Editing an antibody Fv against Replication protein A3

The starting design was an antibody Fv that sat across two neighbouring loops and a short stretch of strand on its target, Replication protein A3 from Percomorphaceae. Every structure and effect described here was computed rather than measured.

The target sequence: MAGILDVPKPRITCSLLSQYISRPVCFVGRVEKVHPTGKTFTVADGEGKIATVELNDPLEEGLSGIVEVIGMVSNKGVLMASTYNLLREDKGIPFDLELYTEALKVIHDFPQHYPFEVAASG

The starting design: VH: EVQLVQSGAEVKKPGESLKISCKGSGYTDTNYVDAWVRQMPGKGLEWMGMIFSDDLRTRYSPSFQGQVTISADKSITTAYLQWSSLKASDTAMYYCARMIIENDELSMYWGQGTLVTVSS VL: DIVMTQTPLSSPVTLGQPASISCRSSQSLDEPVGGTWLSWLQQRPGQPPRLLIYKVSDRASGVPDRFSGSGAGTDFTLKISRVEAEDVGVYYCMQLYLARLTFGGGTKVEIK

Computed backbone of the complex, before any changes:
Amino acid sequence: MAGILDVPKPRITCSLLSQYISRPVCFVGRVEKVHPTGKTFTVADGEGKIATVELNDPLEEGLSGIVEVIGMVSNKGVLMASTYNLLREDKGIPFDLELYTEALKVIHDFPQHYPFEVAASG
Amino acid sequence: EVQLVQSGAEVKKPGESLKISCKGSGYTDTNYVDAWVRQMPGKGLEWMGMIFSDDLRTRYSPSFQGQVTISADKSITTAYLQWSSLKASDTAMYYCARMIIENDELSMYWGQGTLVTVSS
Amino acid sequence: DIVMTQTPLSSPVTLGQPASISCRSSQSLDEPVGGTWLSWLQQRPGQPPRLLIYKVSDRASGVPDRFSGSGAGTDFTLKISRVEAEDVGVYYCMQLYLARLTFGGGTKVEIK
Repeated sequence: MAGILDVPKPRITCSLLSQYISRPVCFVGRVEKVHPTGKTFTVADGEGKIATVELNDPLEEGLSGIVEVIGMVSNKGVLMASTYNLLREDKGIPFDLELYTEALKVIHDFPQHYPFEVAASG
Repeated sequence: EVQLVQSGAEVKKPGESLKISCKGSGYTDTNYVDAWVRQMPGKGLEWMGMIFSDDLRTRYSPSFQGQVTISADKSITTAYLQWSSLKASDTAMYYCARMIIENDELSMYWGQGTLVTVSS
Repeated sequence: DIVMTQTPLSSPVTLGQPASISCRSSQSLDEPVGGTWLSWLQQRPGQPPRLLIYKVSDRASGVPDRFSGSGAGTDFTLKISRVEAEDVGVYYCMQLYLARLTFGGGTKVEIK
């Protein structure tokens, strides 16, 4: 998808996947399971709900920790990744996935108080 | 039920090209991976590479990268293994194996094998 | 790359007696989020391989319960509790890891 990197990508959680079918999104979650072929992996949001990520190129190395996935949501609710980034938790404050997820829920539930889409802060 | 039928045995000379096939039956909408495996006479199994059914991307073993081409025709559920110039050392049995991995389970189906003999 | 070494190379057994086949990998096959996808194949004489065991210990459909797998890390074992005539053949351990397949060298089981 040549244009996906040029548009704002709403940040979503698993509960919003069905509302974003065929739309570019940014999803942040914890890697829970990597398929043995490396073509897909699953991620959990801060509520522990699971989404499946599909890659164009299979992983060449093991993957764990918190990832940011940028891609399109398929008709089946699969995150079709254009790219992904491993978020650093090396020695600073760990990424608070639960807090992140709660913040997104507030922003999406009260759009009148937050009149902008939650996009990846890059 | 998935069945894989491979193309028939081949007798070739060094330098000739060859394309062998592996056709699946027992229709499924499930994504799968087709692997090609070489077994030289009296030897064990060697993975050559694989192709993904959903987007036809390939992954090659380092030992076979650049030596063969793996492809597929999704419309007839057929995978191919291809040489542009055969060598006598390519004499072997070649198997295709279809892997389906769903719900933490592996299903694996094997073709009957294609014997390729390369001699002058 | 991972190398998998099988022992013994040949295992002659008396009918009805147990057989045990070892597979040792050059590095751990355990993945914290990927699982351990160590499998066992059986190749009867003149036949293609077939899957016996996947994920170390899970029997594939239609595989008799006399076949069992165990192990962790770098050491894995296939056991046949009571060898039958139909069990003659070559057994291979196999690892599937991130779209790569690796086979052990094989262990021939034959009736004494």

Residues are numbered sequentially along each chain, not by an antibody scheme, and the binder's are marked VH or VL.

On the first target loop, His35 to Lys39, Pro36 was surrounded by VH Ile101, VL Trp37 and VL Leu96, while VL Leu98 and Ala99 hydrogen bonded to the backbone. VH Asp54 and Asp55 formed salt bridges with target Lys39. The second target loop, Asn56 to Ser64, met VH Phe52 and Arg57 and VL residues 97 to 99. Along the strand, VH Asp104 paired with target Lys33, and VL Val33 made a backbone hydrogen bond with target Val34.

We begin with VH I101D. The predicted verdict was a large loss. VH Ile101 had rested against target His35 and Pro36, its backbone hydrogen bonded to His35. The aspartate variant could not be placed reliably, so we can only infer that a short, charged side chain was a poor cover for those two rings.

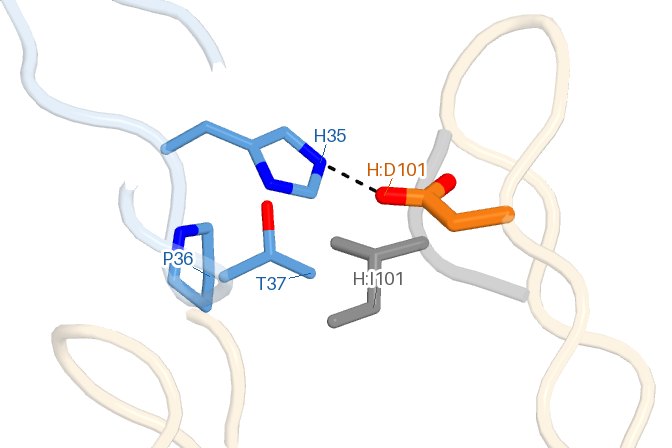
VH I101D beside target His35, Pro36 and Thr37, with the old side chain gray, the new one orange and the target's residues blue. These views use one predicted model apiece and draw its polar contacts as dashes; the text counts only contacts that most of the models share.

For the binder in complex with the target, VL A99D was predicted to reduce affinity sharply. The alanine had touched target Pro58 and shared a backbone hydrogen bond with target Thr37. No dependable pose emerged with aspartate. Probably a spot so close to the target's backbone had little room for a carboxylate.

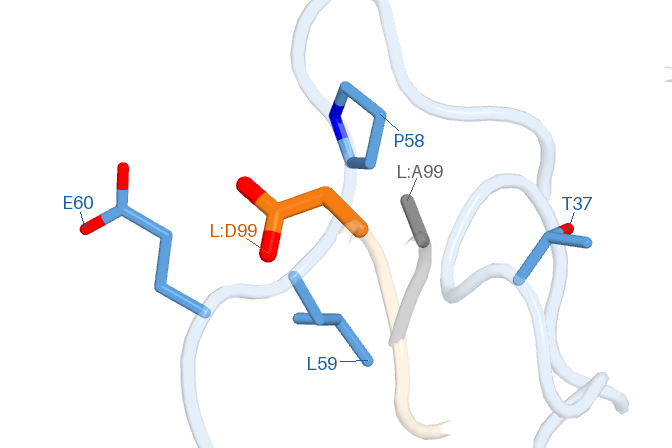
VL A99D with target Thr37, Pro58, Leu59 and Glu60.

All told, the VH R57S variant was expected to bind about as well as the starting design, still the best so far. Arginine had lain against target Asn56, hydrogen bonded to its backbone and formed a salt bridge with target Asp57. Serine merely grazed target Lys39, suggesting that arginine's contacts had brought little net benefit.

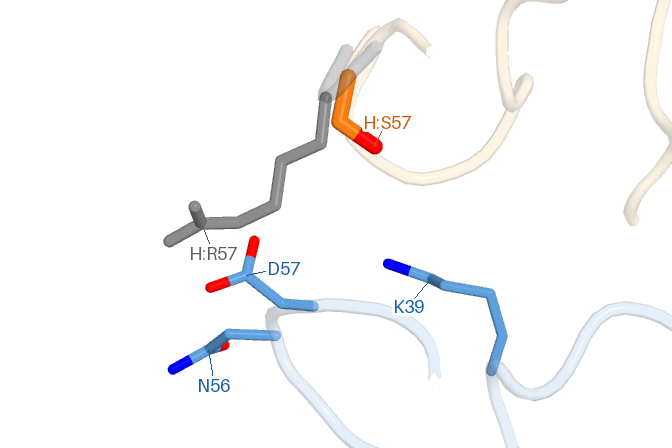
VH R57S with target Lys39, Asn56 and Asp57.

Following VH R57A, predicted binding was again about as strong as before. Alanine kept only a faint touch on target Asn56 and could form no salt bridge, which supported the same reading. Neither replacement was carried forward.

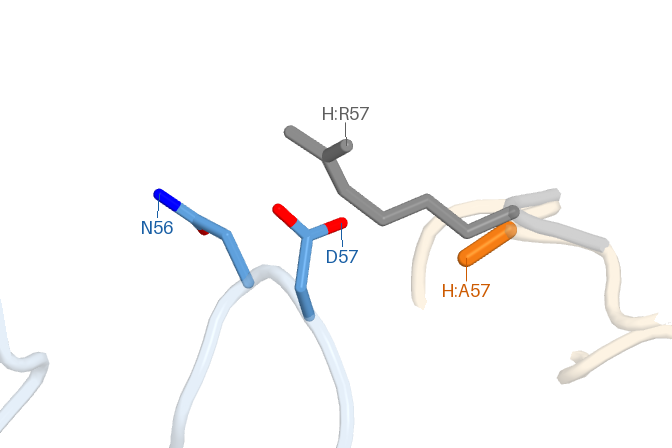
VH R57A with target Asn56 and Asp57.

The VH I101E/VL L98F variant was one to drop, with weaker predicted binding. VH Glu101 stayed against target His35 and Pro36 and gained a salt bridge to Lys33, but lacked the backbone hydrogen bond to His35. VL Phe98 kept leucine's contacts and added target Gly38 and Gly62. Elsewhere, VL Leu96 reached target Thr37, and VL Val33 lost its backbone bond to target Val34. This variant alone could not assign the blame.

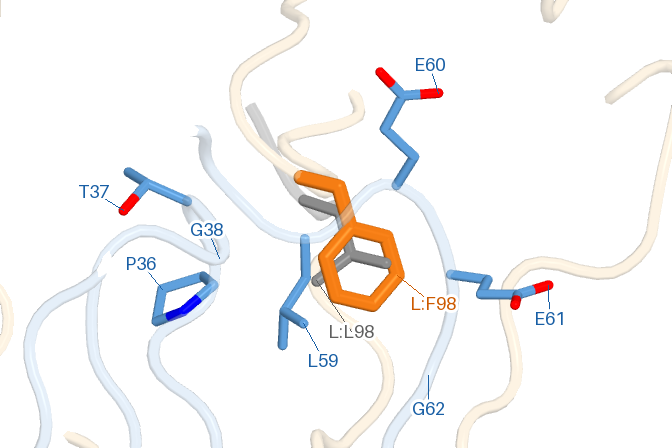
VL L98F with target Pro36 to Gly38 and Leu59 to Gly62.

With VH I101E alone, modelled binding fell far short of the best design so far. Isoleucine's hold on target His35 and Pro36 gave way to a complex too uncertain to interpret. Both acidic replacements had now fared badly, consistent with a need for nonpolar packing. The comparison also suggested that VL Phe98 had softened the damage, though it was never tried beside isoleucine.

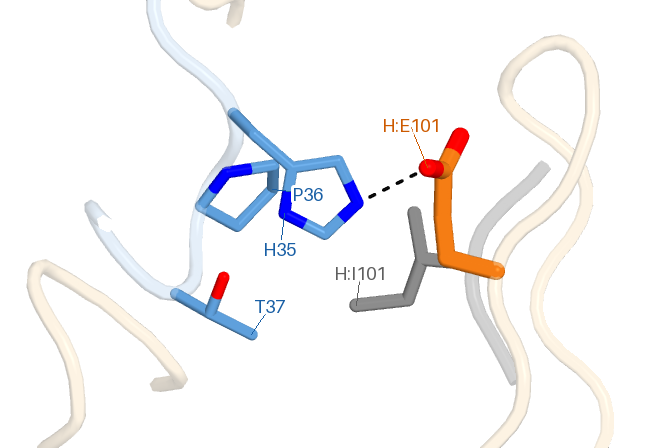
VH I101E with target His35, Pro36 and Thr37.

Next came VH D55E. The computed verdict was neutral, and aspartate stayed. The longer glutamate gave up the salt bridge to target Lys39 and only brushed Asn56. Meanwhile VH Arg57 settled against target Asp57, and VL Ala99 left target Pro58. The bridge seemed dispensable, perhaps because VH Asp54 already paired with that lysine.

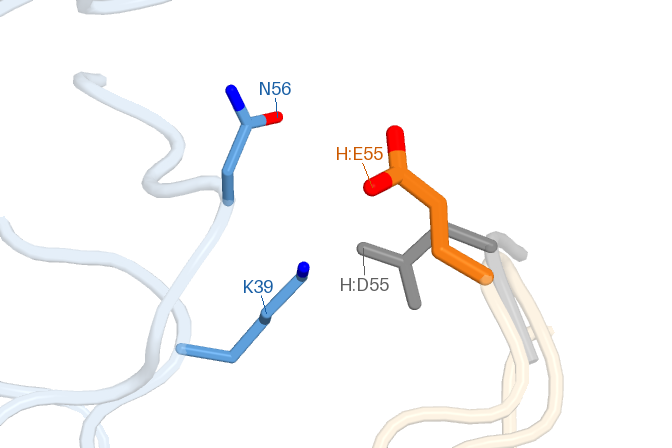
VH D55E with target Lys39 and Asn56.

In the complex, VH I101T/VL L96I was predicted to lower affinity greatly, and was set aside. Both original residues had pressed on target Pro36, and the variant had no trustworthy pose. Threonine is smaller and more polar than isoleucine, and isoleucine branches closer to the backbone than leucine. Either edit, or both, could have spoiled the fit around the proline.

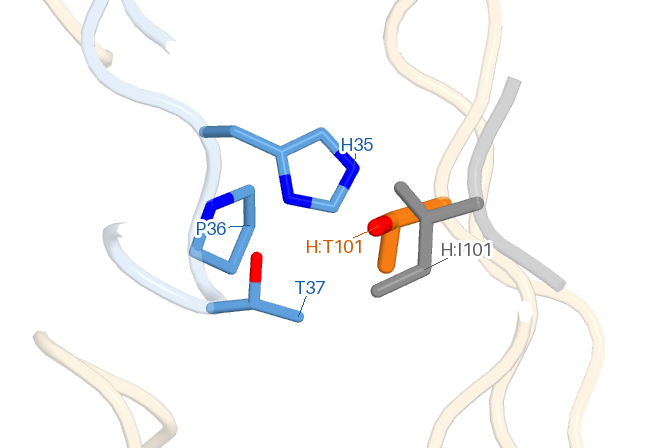
VH I101T with target His35, Pro36 and Thr37.

All told, the VH R57K variant was predicted to bind more strongly, and became the best design so far. Lysine kept the salt bridge to target Asp57 and the hydrogen bond to the Asn56 backbone, without arginine's packing there. VL Ala99 gained a backbone bond to target Pro36 and lost contact with Pro58. Since serine and alanine had been neutral, the gain may have come from a subtle resettling of the interface, but the contacts did not clearly explain it.

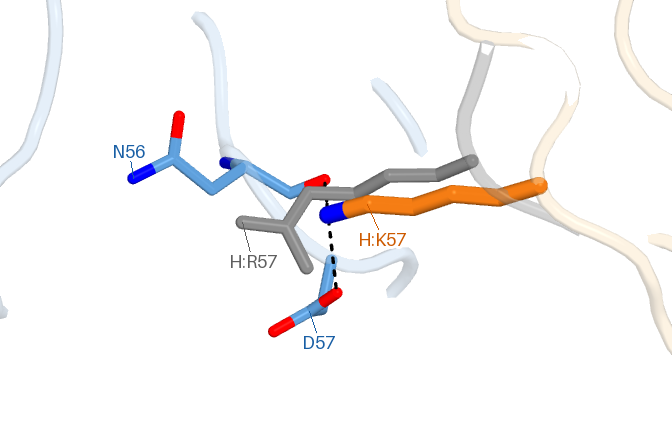
VH R57K with target Asn56 and Asp57.

Following VH D55N, made on that new background, the binder was expected to hold the target more strongly still, and the edit was kept. Asparagine traded the salt bridge with target Lys39 for hydrogen bonds to the backbone and side chain of Asn56. VH Lys57 released that backbone, and VL Val33 gained packing against target Val34. Unlike aspartate or glutamate, asparagine can donate hydrogen bonds, which plausibly suited this loop. It also removed a negative charge beside VH Asp54, itself close to target Glu54.

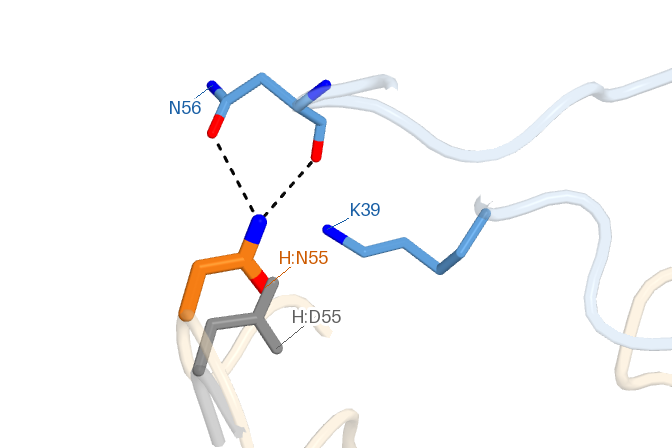
VH D55N with target Lys39 and Asn56.

The VL G34V variant brought no real gain or loss in predicted binding, so glycine remained. Glycine had scarcely reached target Val34, whereas valine lay against both Val34 and Pro36. However, VL Arg100 lost a salt bridge with target Glu60, which may have cancelled the benefit.

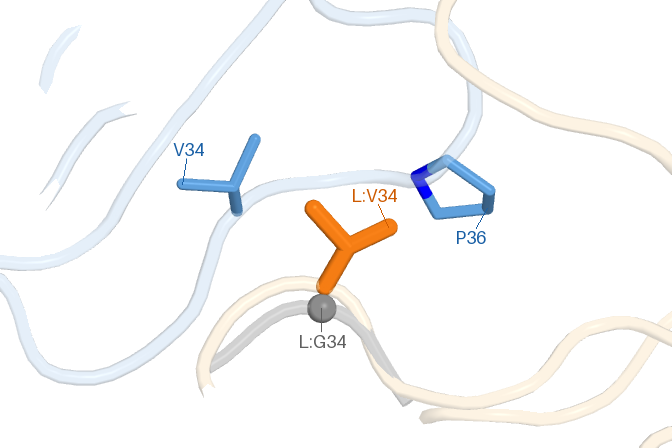
VL G34V with target Val34 and Pro36.

In modelled binding, the VL Y97R variant underperformed the best design so far and was discarded. Tyrosine had hydrogen bonded to the backbone of target Gly62, while arginine only skimmed Gly62 and Pro36. Some packing shifted, and hydrogen bonds from VH Asn55 to target Asn56 and from VH Arg59 to the target Leu59 backbone were lost too. The rigid ring may have helped seat both chains.

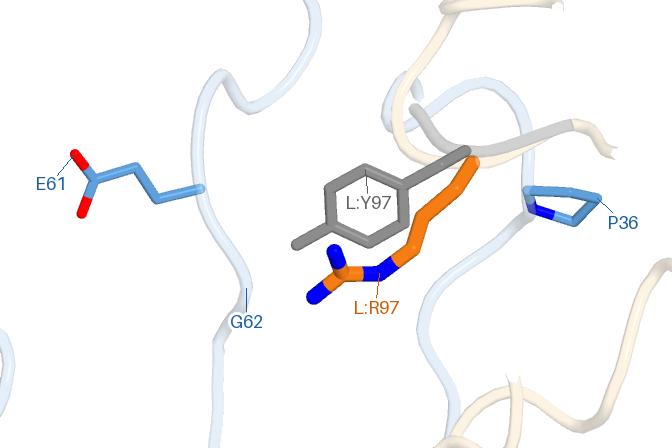
VL Y97R with target Pro36, Glu61 and Gly62.

Then came VH R59Y/VL L98Y. The predicted verdict was a loss, and neither edit was kept. VH Arg59 had hydrogen bonded to the backbone of target Pro58 and Leu59 and formed a salt bridge with Glu60. Tyrosine there instead bonded to target Asp57 and leaned on Pro58. VL Tyr98 touched more of the target than leucine had, but VH Asn55 lost a hydrogen bond to target Asn56, and VL Ala99 its bond to target Pro36. Removing a positive charge from beside an acidic loop was a plausible cost, although neither edit was tested alone.

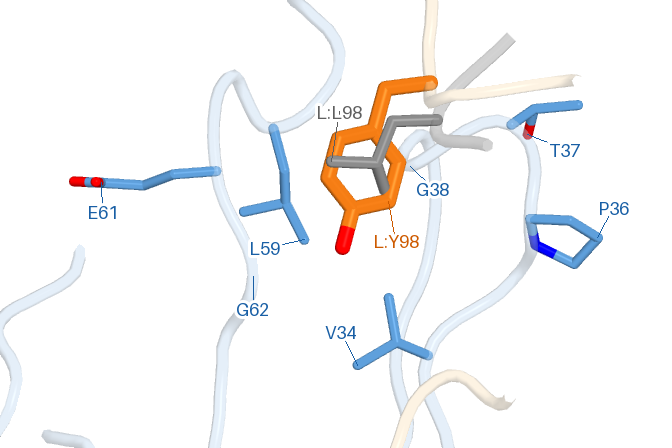
VL L98Y with target Val34, Pro36, Thr37, Gly38, Leu59, Glu61 and Gly62.

For the bound Fv, VH K57R/VL A99G was predicted to enhance affinity, and both edits were kept. VL Ala99 had bonded to the backbone of target Pro36 and rested against Thr37, whereas glycine made backbone hydrogen bonds to both. The restored VH Arg57 kept the salt bridge to target Asp57 and lay against Asn56 again. VH Asn55 exchanged its bond to the target Asn56 side chain for one to Lys39. Glycine's small size and flexibility may have let the backbones fit more closely, but the credit belonged to the pair.

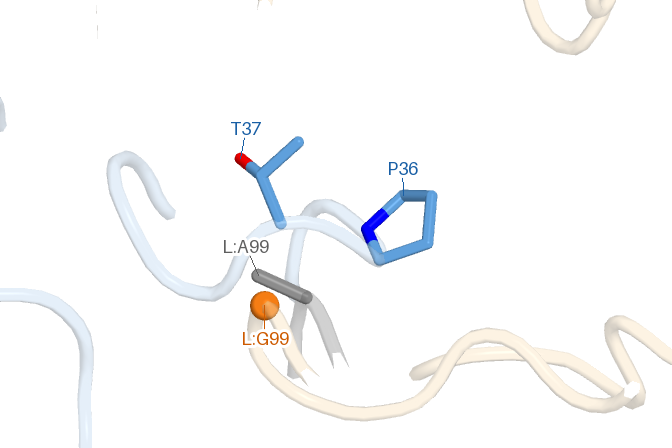
VL A99G with target Pro36 and Thr37.

That variant was the best design overall, with a confidently modelled interface and far better predicted binding than the start. Because VH position 57 had returned to arginine, it differed from the start only by VH D55N/VL A99G.

The final design: VH: EVQLVQSGAEVKKPGESLKISCKGSGYTDTNYVDAWVRQMPGKGLEWMGMIFSDNLRTRYSPSFQGQVTISADKSITTAYLQWSSLKASDTAMYYCARMIIENDELSMYWGQGTLVTVSS VL: DIVMTQTPLSSPVTLGQPASISCRSSQSLDEPVGGTWLSWLQQRPGQPPRLLIYKVSDRASGVPDRFSGSGAGTDFTLKISRVEAEDVGVYYCMQLYLGRLTFGGGTKVEIK

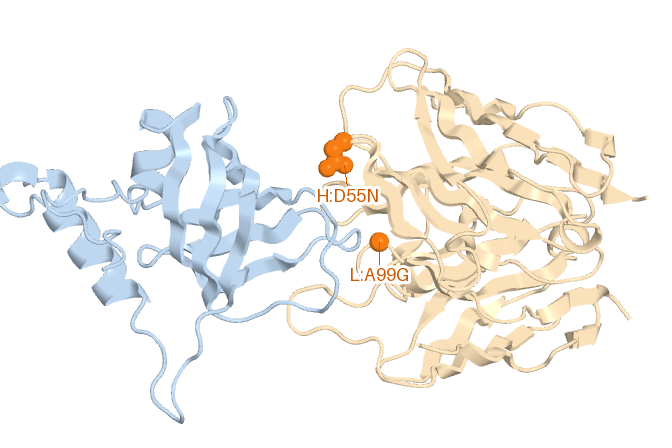
The whole final complex, with the target pale blue, the binder pale orange and the side chains that differ from the start as orange spheres.

So what did this target want from a binder? The predictions favored a nonpolar surround for target Pro36, made of VH Ile101, VL Trp37 and VL Leu96, together with backbone hydrogen bonds from VL Leu98 and a very small residue at VL 99. Along the acidic second loop, they favored a neutral hydrogen bond donor at VH 55 and tyrosine at VL 97, in a design where VH Arg59 and VL Arg100 faced target Glu60. VH 57 tolerated several side chains, though the best designs had a basic one, and VH Asp54 and Asp104 remained paired with the target's lysines.

The predictions argued against acidic residues at VH 101 or VL 99 and against arginine at VL 97. They also gave no reason to add bulk simply to touch more of the target, since no variant with a larger side chain at VL 34 or VL 98 beat the design it came from.